Mutations in a nanobody designed against EspC

The target was the excreted virulence factor EspC (type VII ESX diderm) from Streptosporangiales.

Target sequence, possibly a single domain: MAVEPVRVSMLAQNTRADARRMTEQALRLRDAAVKLRGNPMMPAWFEATVREQISRCMAAAAELEVAAQRMEEHAGDLLGRRRPR

Starting nanobody, numbered sequentially along the chain: QVQLVESGGGSVQAGGSLRLSCAASGNIDDIFLLGWFRQAPGKEREGVAALYPYVGLTYYADSVKGRFTVSLDNAKNTVYLQMNSLKPEDTALYYCAAGRGIPAYPFSSTSDYDYWGQGTQVTVSA

Predicted complex (target, then binder):
């Protein structure tokens, strides 16, 4: 059964949506960490840990966005090999 | 509320170097994404380099990796683009840009950047 270009494009769009959700969560974590700066109740290591997790999350999201872009290009190539609609 | 002023453009021979500066002023507390874009005549504006200051992540277009370096001087609120081993293909109007969000990939859309400078011309002769 052949893979339809529309299905490839839909997967790419879902992947982009996931990448955006990851960076939205990263933004919320950063906002929380910034609001807690200087709070004596917070462990000294807290913001450094948050920065590291956000960095990892953003790097992964960027990789997903690039992968999705390549999937969209692939779907477009498949449509170009088929007759125009 | 945020103003960006580029400087440091000019003419240089291939193989040369230039350092662009982008001075930021105004309410910059909300700025989490800093970028350099360029536009050559007859081409679309393209991302060159980007930096997320909070986490220290940097991104580069493939065409400039290993030759260009983006950095930030927090004390001066100034973003730099060090351009080495310049090629005629690097000739373009270079723009500094700043955004309040953290997109998944910093070069996906210019709409991710809320503030733009006027641009500084870089011309690289063979």
């Amino acid at each position: 059964m052949a893979v339809e270009p529309v299905r490839v494009s839909m997967l790419a769009q879902n992947t982009r949506a996931d990448a955006r959700r990851m960076t939205e969560q990263a933004l919320r974590l950063r906002d929380a960490a910034v609001k807690l700066r200087g709070n004596p109740m917070m462990p000294a290591w807290f913001e450094a840990t948050v920065r590291e997790q956000i960095s990892r999350c953003m790097a992964a999201a960027a990789e997903l966005e690039v992968a999705a872009q390549r999937m969209e290009e692939h779907a477009g190539d498949l449509l170009g090999r088929r007759r125009p609609r | 509320q945020v103003q960006l002023v580029e400087s440091g453009g000019g003419s240089v021979q291939a193989g040369g170097s230039l350092r662009l500066s982008c001075a930021a002023s105004g309410n910059i507390d909300d700025i989490f994404l800093l970028g350099w874009f360029r536009q050559a005549p007859g081409k679309e504006r393209e991302g060159v380099a980007a930096l997320y200051p909070y986490v220290g992540l940097t991104y580069y277009a493939d065409s400039v990796k290993g030759r260009f370096t983006v950095s930030l001087d927090n004390a001066k609120n100034t973003v730099y683009l060090q351009m080495n081993s310049l090629k005629p293909e690097d000739t373009a109007l270079y723009y500094c840009a700043a955004g309040r969000g953290i997109p998944a990939y910093p070069f996906s859309s210019t709409s991710d950047y809320d503030y733009w400078g006027q641009g500084t011309q870089v011309t690289v002769s063979a």

All structures and outcomes here were computed, not measured.

For predicted binding to the target, L57V/Y105H was very harmful. In the starting binder, Leu57 in CDR2 had rested against target Ser55 and Met58, and Tyr105 in CDR3 against target Glu65 and Val66. The mutant could not be placed reliably. Shortening both side chains may have removed needed packing, but their effects could not be separated.

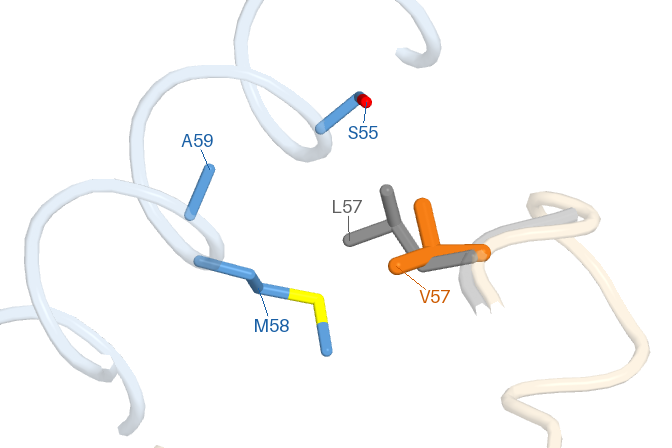
L57V laid onto the earlier design's pose, with the old side chain gray, the new one orange, and target Ser55, Met58 and Ala59 blue. Each close-up shows one of several predicted models, with close polar atoms joined by dashes; a bond that most other predictions lack is treated as absent in the text.

When I102R was introduced into the starting design, the predicted verdict was improvement. Binder Ile102 had made a backbone hydrogen bond to target Thr23 and touched Leu27 and Met58. Arginine lay along target Glu24 and Leu27 and formed a salt bridge with Asp31, so its length and positive charge probably suited this acidic stretch of helix. Binder Asp112 also gained a salt bridge with target Arg20. This mutant became the running best.

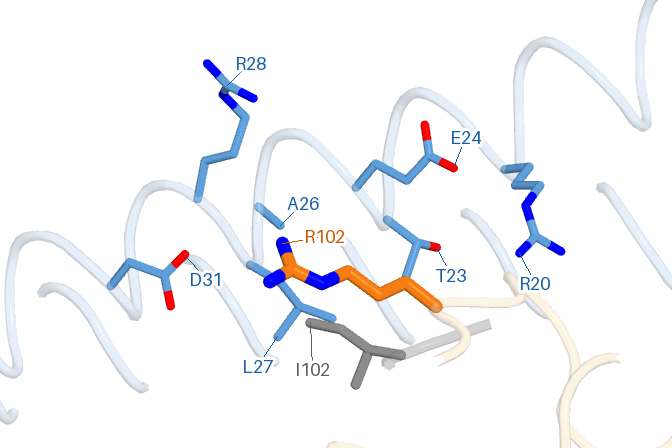
I102R with target Thr23, Glu24, Leu27 and Asp31.

The F32L/Y59F mutant had higher predicted affinity than the running best. Binder position 32 in CDR1 still met target Arg30, and binder position 59 still met target Ala62, a nonpolar contact with no evident need for a hydroxyl. Nearby, binder Leu57 reached target Ala59, while binder Tyr54 exchanged packing against target Val34 for Glu47. These small shifts did not clearly explain the gain. Both mutations were carried forward.

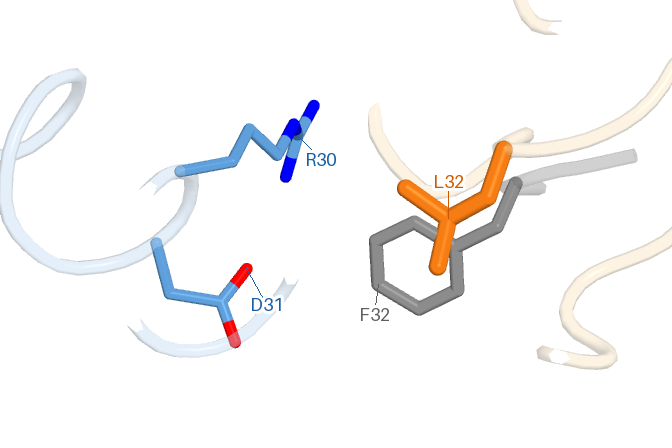
F32L with target Arg30 and Asp31.

When P103N was introduced into the running best, predicted binding held steady. Binder Pro103 had only grazed target Arg20 and Thr23, and asparagine was similarly peripheral beside Thr23 and Glu65. Binder Tyr54 gained contact with target Ala33, Val34 and Arg37 but lost packing against Glu47, and binder Arg102 left target Glu24 and Leu27. Gains and losses may have cancelled, and the mutation was not kept.

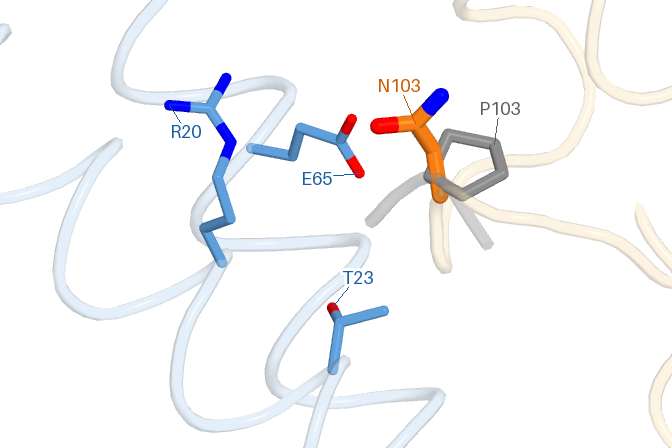
P103N with target Arg20, Thr23 and Glu65.

With L32V/Y54F, the binder was predicted to bind much less tightly. The shorter Val32 scarcely reached target Arg30. Binder Tyr54 had lain against target Arg30, Glu47, Arg51 and Ile54 and hydrogen-bonded to Glu47, whereas phenylalanine had only the Arg30 contact and a backbone hydrogen bond to Arg51. Losing the hydroxyl was a plausible cause, although poorer packing at position 32 could have contributed.

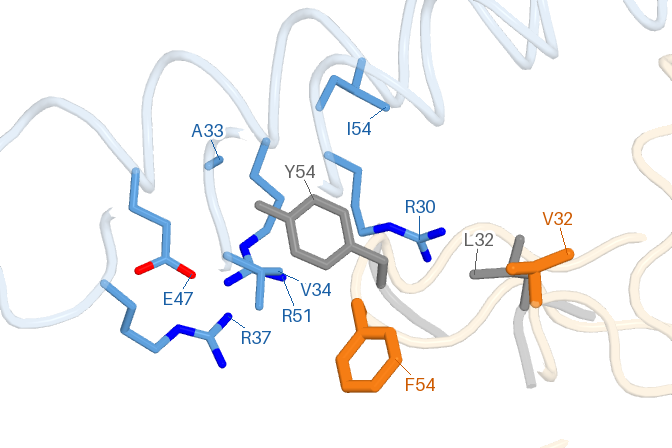
L32V/Y54F with target Arg30, Glu47, Arg51 and Ile54.

For modelled binding, R102N/P103M/Y105H was severely harmful, and no dependable pose emerged. The mutations removed the binder charge that had paired with target Asp31, replaced a loop-stiffening proline, and put a smaller, more polar ring where binder Tyr105 had covered target Glu65 and Val66. Any of these could have unsettled CDR3.

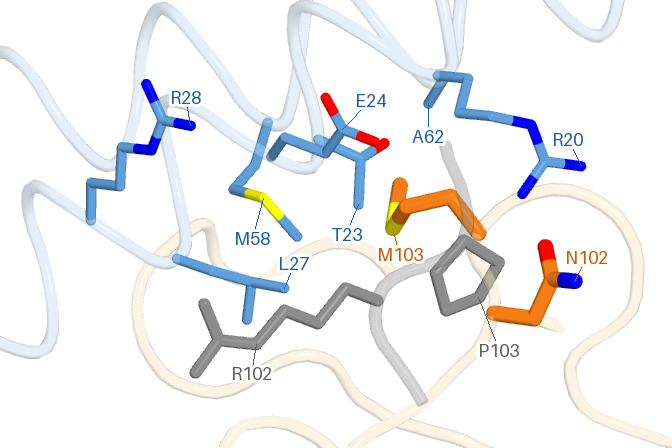
R102N/P103M with target Arg20, Thr23, Glu24 and Leu27.

Once R102I/P103G was introduced, the computed verdict was impairment. Binder Ile102 still touched target Glu24 but lacked the arginine's Leu27 contact and Asp31 salt bridge. Binder Gly103 remained at the fringe of the interface. The result fitted the earlier advantage of arginine over isoleucine, though glycine may also have made the loop too flexible.

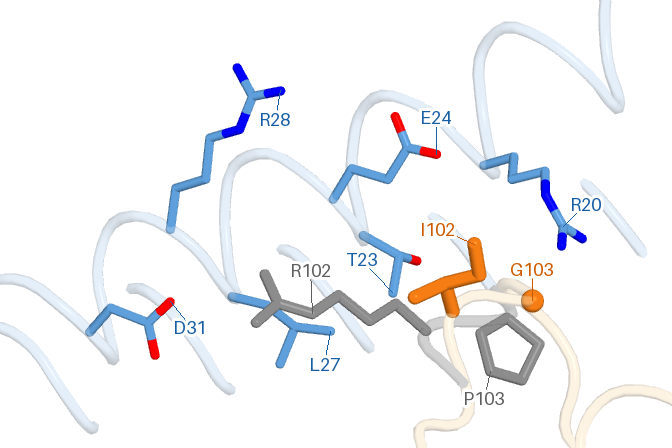
R102I/P103G with target Arg20, Glu24, Leu27 and Asp31.

The Y54Q/A104Y/D112T mutant fell far below the running best in predicted affinity. Previously, binder Tyr54 had hydrogen-bonded to target Glu47, binder Ala104 had fitted against target Ala19 and Ala61, and binder Asp112 had paired with target Arg20. The mutant's position was too uncertain to give new contacts. A lost ring, crowding at position 104 and a lost charge were all possible explanations.

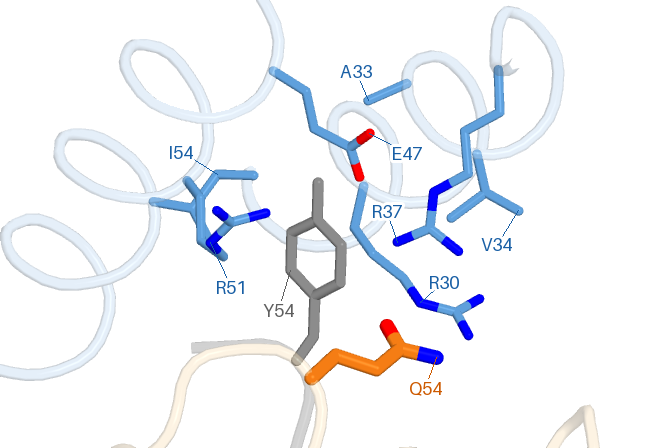
Y54Q laid onto the earlier design's pose, with target Arg30, Glu47, Arg51 and Ile54.

When A104G/Y105F/S108Y was introduced into the running best, predicted binding declined sharply, leaving no trustworthy model of the complex. Glycine removed the binder methyl group facing target Ala19 and Ala61, and phenylalanine removed the hydroxyl of binder Tyr105. A bulky ring replaced binder Ser108, which had hydrogen-bonded to target Glu65 and Gln69. Together these probably spoiled the fit of CDR3 against the helix.

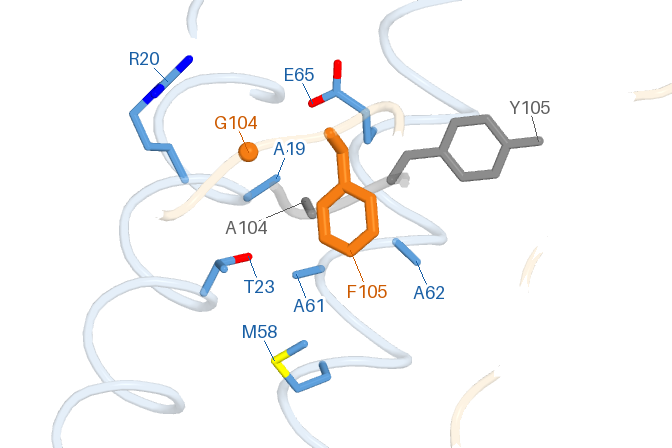
A104G/Y105F with target Ala19, Ala61, Ala62 and Glu65.

With Y54K, the binder was expected to hold the target far less tightly. This mutation alone left it without a credible pose. Lysine might in principle have paired with target Glu47, but it lacked the tyrosine's flat packing surface and brought positive charge toward target Arg30 and Arg51. Binder Tyr54 therefore appeared to be an anchor.

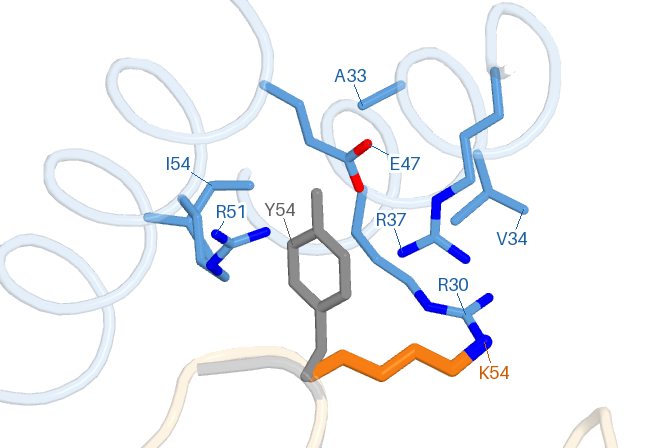
Y54K laid onto the earlier design's pose, with target Arg30, Arg37, Glu47 and Arg51.

For predicted binding, L32F/Y52F/P103N was beneficial. The restored binder Phe32 touched target Val34 as well as Arg30, binder Phe52 kept the contact with target Met58, and binder Asn103 hydrogen-bonded to target Arg20. Binder Tyr54 shifted its packing from target Glu47 to Val34 and Arg37, and binder Val55 gained a backbone hydrogen bond to target Ser55, although binder Arg102 left target Glu24 and Leu27. Since P103N alone had been neutral, the gain probably involved the other mutations or the combination. All three entered the running best.

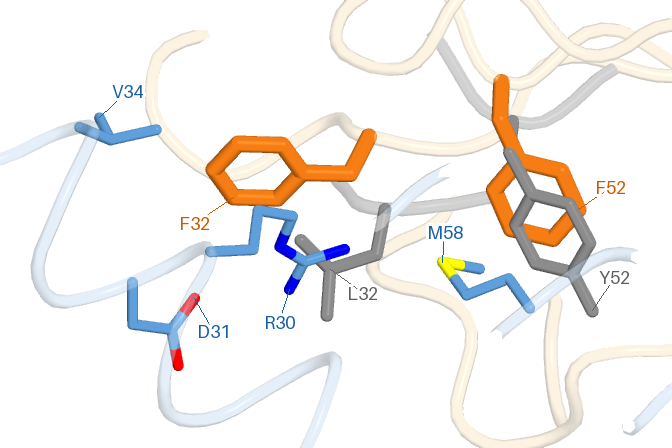
L32F/Y52F with target Arg30, Asp31, Val34 and Met58.

After Y54F/N103G was introduced, the predicted verdict was impairment. Binder Phe54 stayed well packed, against target Arg30, Val34, Arg51 and Ile54, but lost the Glu47 hydrogen bond and the Arg37 contact. Binder Gly103 gave up the hydrogen bond to target Arg20. This suggested that packing could not replace these polar contacts, without showing which mattered more.

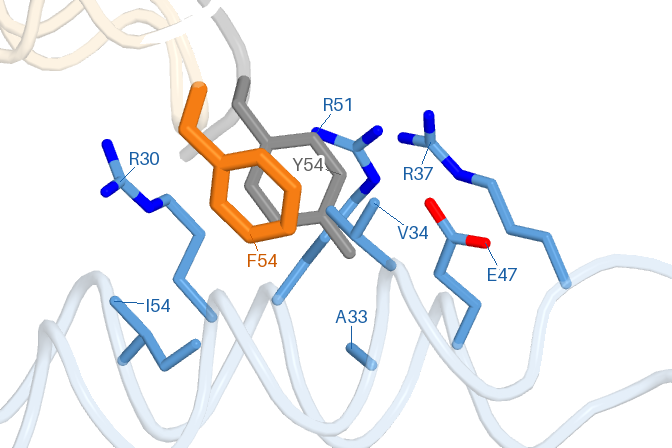
Y54F with target Arg30, Val34, Arg37, Glu47 and Arg51.

The R100H/A104T/Y105I mutant showed a large decrease in computed affinity. Binder Arg100 had formed a salt bridge with target Asp31, whereas histidine merely brushed Arg30. Binder Ala104 had nestled among target Thr23, Met58, Ala61 and Ala62, but threonine kept only a faint contact with Thr23. Binder position 105 moved from target Ala62, Glu65 and Val66 to Ala19, Thr23 and Ala61, suggesting that the branched side chains had displaced the loop.

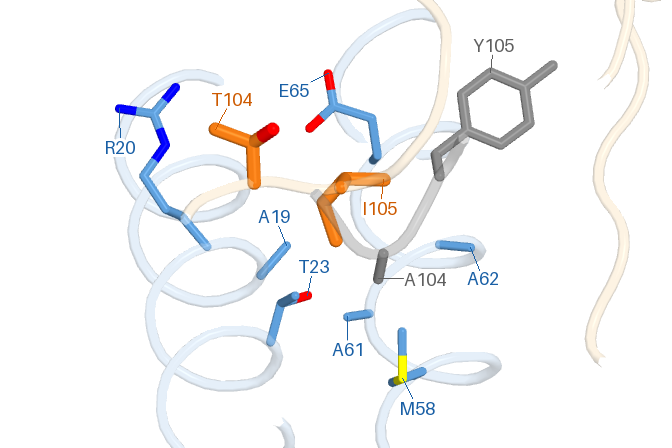
A104T/Y105I with target Ala19, Thr23, Ala61, Ala62 and Glu65.

When Y105I alone was introduced into the running best, modelled binding declined steeply. Isoleucine retained contact with target Ala62 and Glu65, including the backbone hydrogen bond, but did not reach Val66. Farther away, binder Phe32 and Tyr54 both lost target Val34. The tyrosine's reach thus seemed to help seat the whole binder.

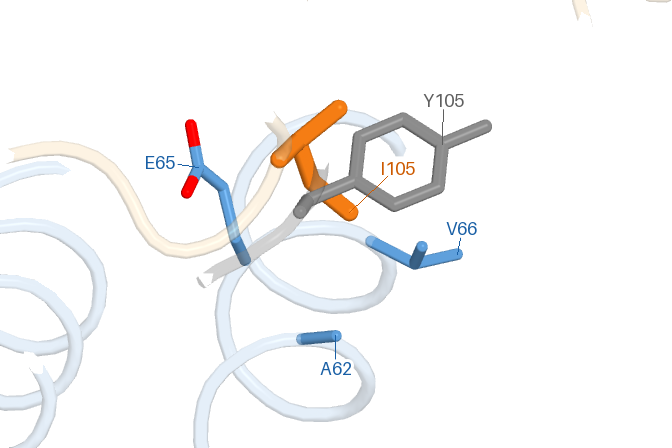
Y105I with target Ala62, Glu65 and Val66.

With F32E/Y54D, the binder was predicted to bind far more weakly. Its Glu32 formed a salt bridge with target Arg30, but its Asp54 had only a backbone hydrogen bond to target Arg51. The aromatic packing around target Arg30 and Val34 disappeared, as did the bridge from binder Arg100 to target Asp31. Despite its arginines, this patch apparently suited rings better than acids, and target Glu47 may have repelled the aspartate.

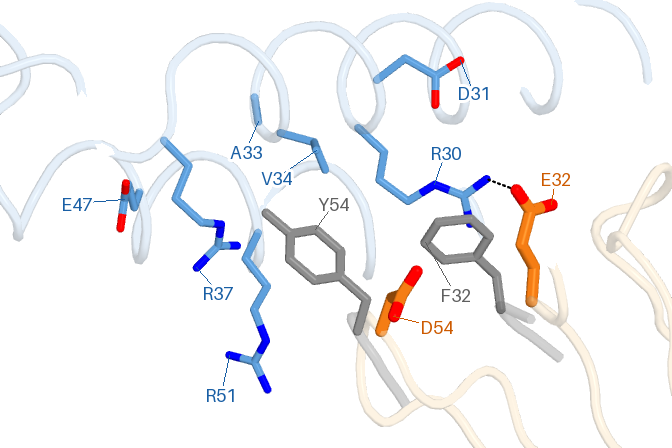
F32E/Y54D with target Arg30, Asp31, Val34, Glu47 and Arg51.

For computed binding, F59S/R100I/N103L was highly damaging, and the binder's placement became uncertain. Serine removed the ring that had rested on target Ala62. Isoleucine could not reproduce the salt bridge to target Asp31, nor leucine the side-chain hydrogen bonding available toward target Arg20. The loss could not be assigned to any one mutation.

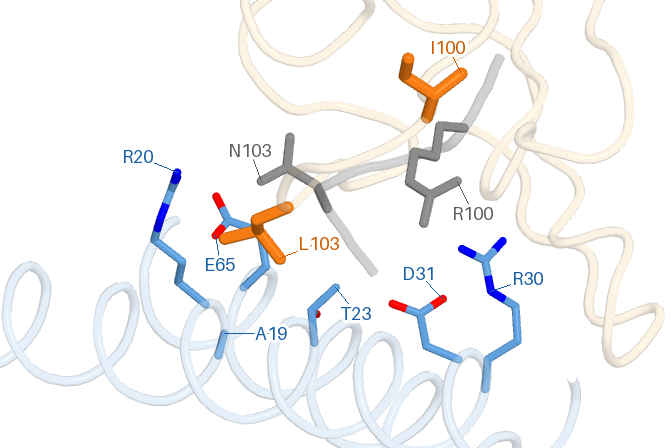
R100I/N103L with target Arg20, Thr23, Arg30 and Asp31.

When F32H was introduced, the verdict for predicted binding was impairment. Histidine still lay against target Arg30 but missed Val34, and binder Val55 lost its backbone hydrogen bond to target Ser55. The smaller, more polar ring probably made a poorer partner for the nonpolar surface there.

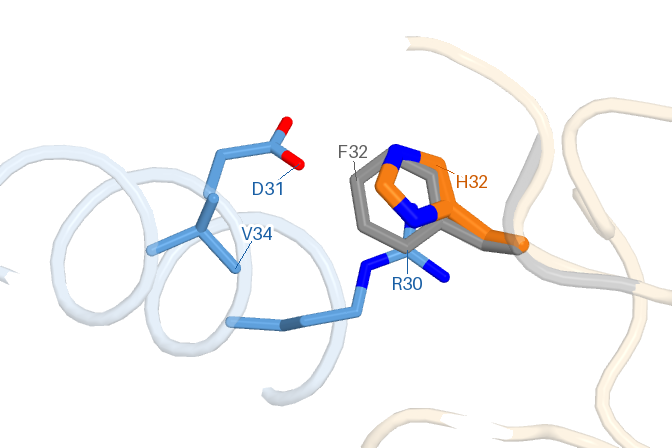
F32H with target Arg30, Asp31 and Val34.

The N103Y mutant had much lower predicted affinity than the running best. Tyrosine lost the hydrogen bond to target Arg20 and only skimmed that residue and Thr23. As with Y105I, binder Phe32 shifted toward target Leu27 and Met58, while binder Tyr54 left target Val34 and Arg37. The added bulk may have changed how the binder sat.

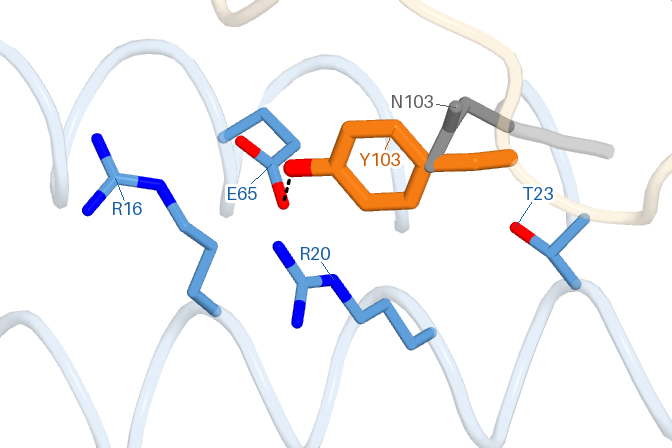
N103Y with target Arg16, Arg20, Thr23 and Glu65.

The overall best design came from the L32F/Y52F/P103N mutant and differed from the start by Y52F/Y59F/I102R/P103N, position 32 having returned to phenylalanine. It was predicted to bind far better than the starting nanobody, with moderate confidence in the modelled interface.

Final sequence: QVQLVESGGGSVQAGGSLRLSCAASGNIDDIFLLGWFRQAPGKEREGVAALFPYVGLTFYADSVKGRFTVSLDNAKNTVYLQMNSLKPEDTALYYCAAGRGRNAYPFSSTSDYDYWGQGTQVTVSA

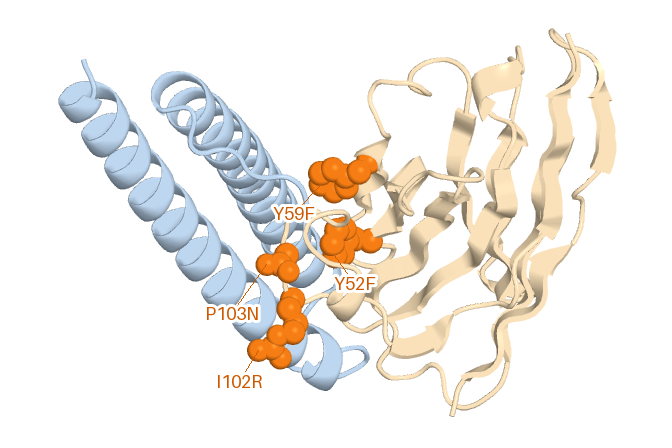
The final complex, with the target pale blue, the binder pale orange and the side chains of Y52F/Y59F/I102R/P103N as orange spheres.

The predictions most clearly favored tyrosine at binder positions 54 and 105. Tyr54 combined packing against target Arg30, Val34, Arg37 and Arg51 with a hydrogen bond to Glu47, while Tyr105 covered target Ala62, Glu65 and Val66. Binder position 32 suited a sizeable nonpolar residue, phenylalanine or leucine. Binder Phe52, Val55, Leu57 and Phe59 supplied a hydrophobic face along the target helix from Ile54 to Ala62, though none was tested alone.

In the binder's CDR3, the favored arrangement had a small Ala104 against the target helices, Asn103 hydrogen-bonding to target Arg20, and Ser108 to target Glu65. Arginine was preferred to isoleucine at binder position 102, although in the final model it lay near the like-charged target Arg20 and binder Arg100 held the salt bridge to target Asp31. Support for positions 100, 104 and 108 came only from combined mutations. The predictions argued against replacing either key tyrosine, putting polar residues at position 32, adding bulky side chains at 103 or 104, or trading aromatic packing for charge pairing with the target's arginines.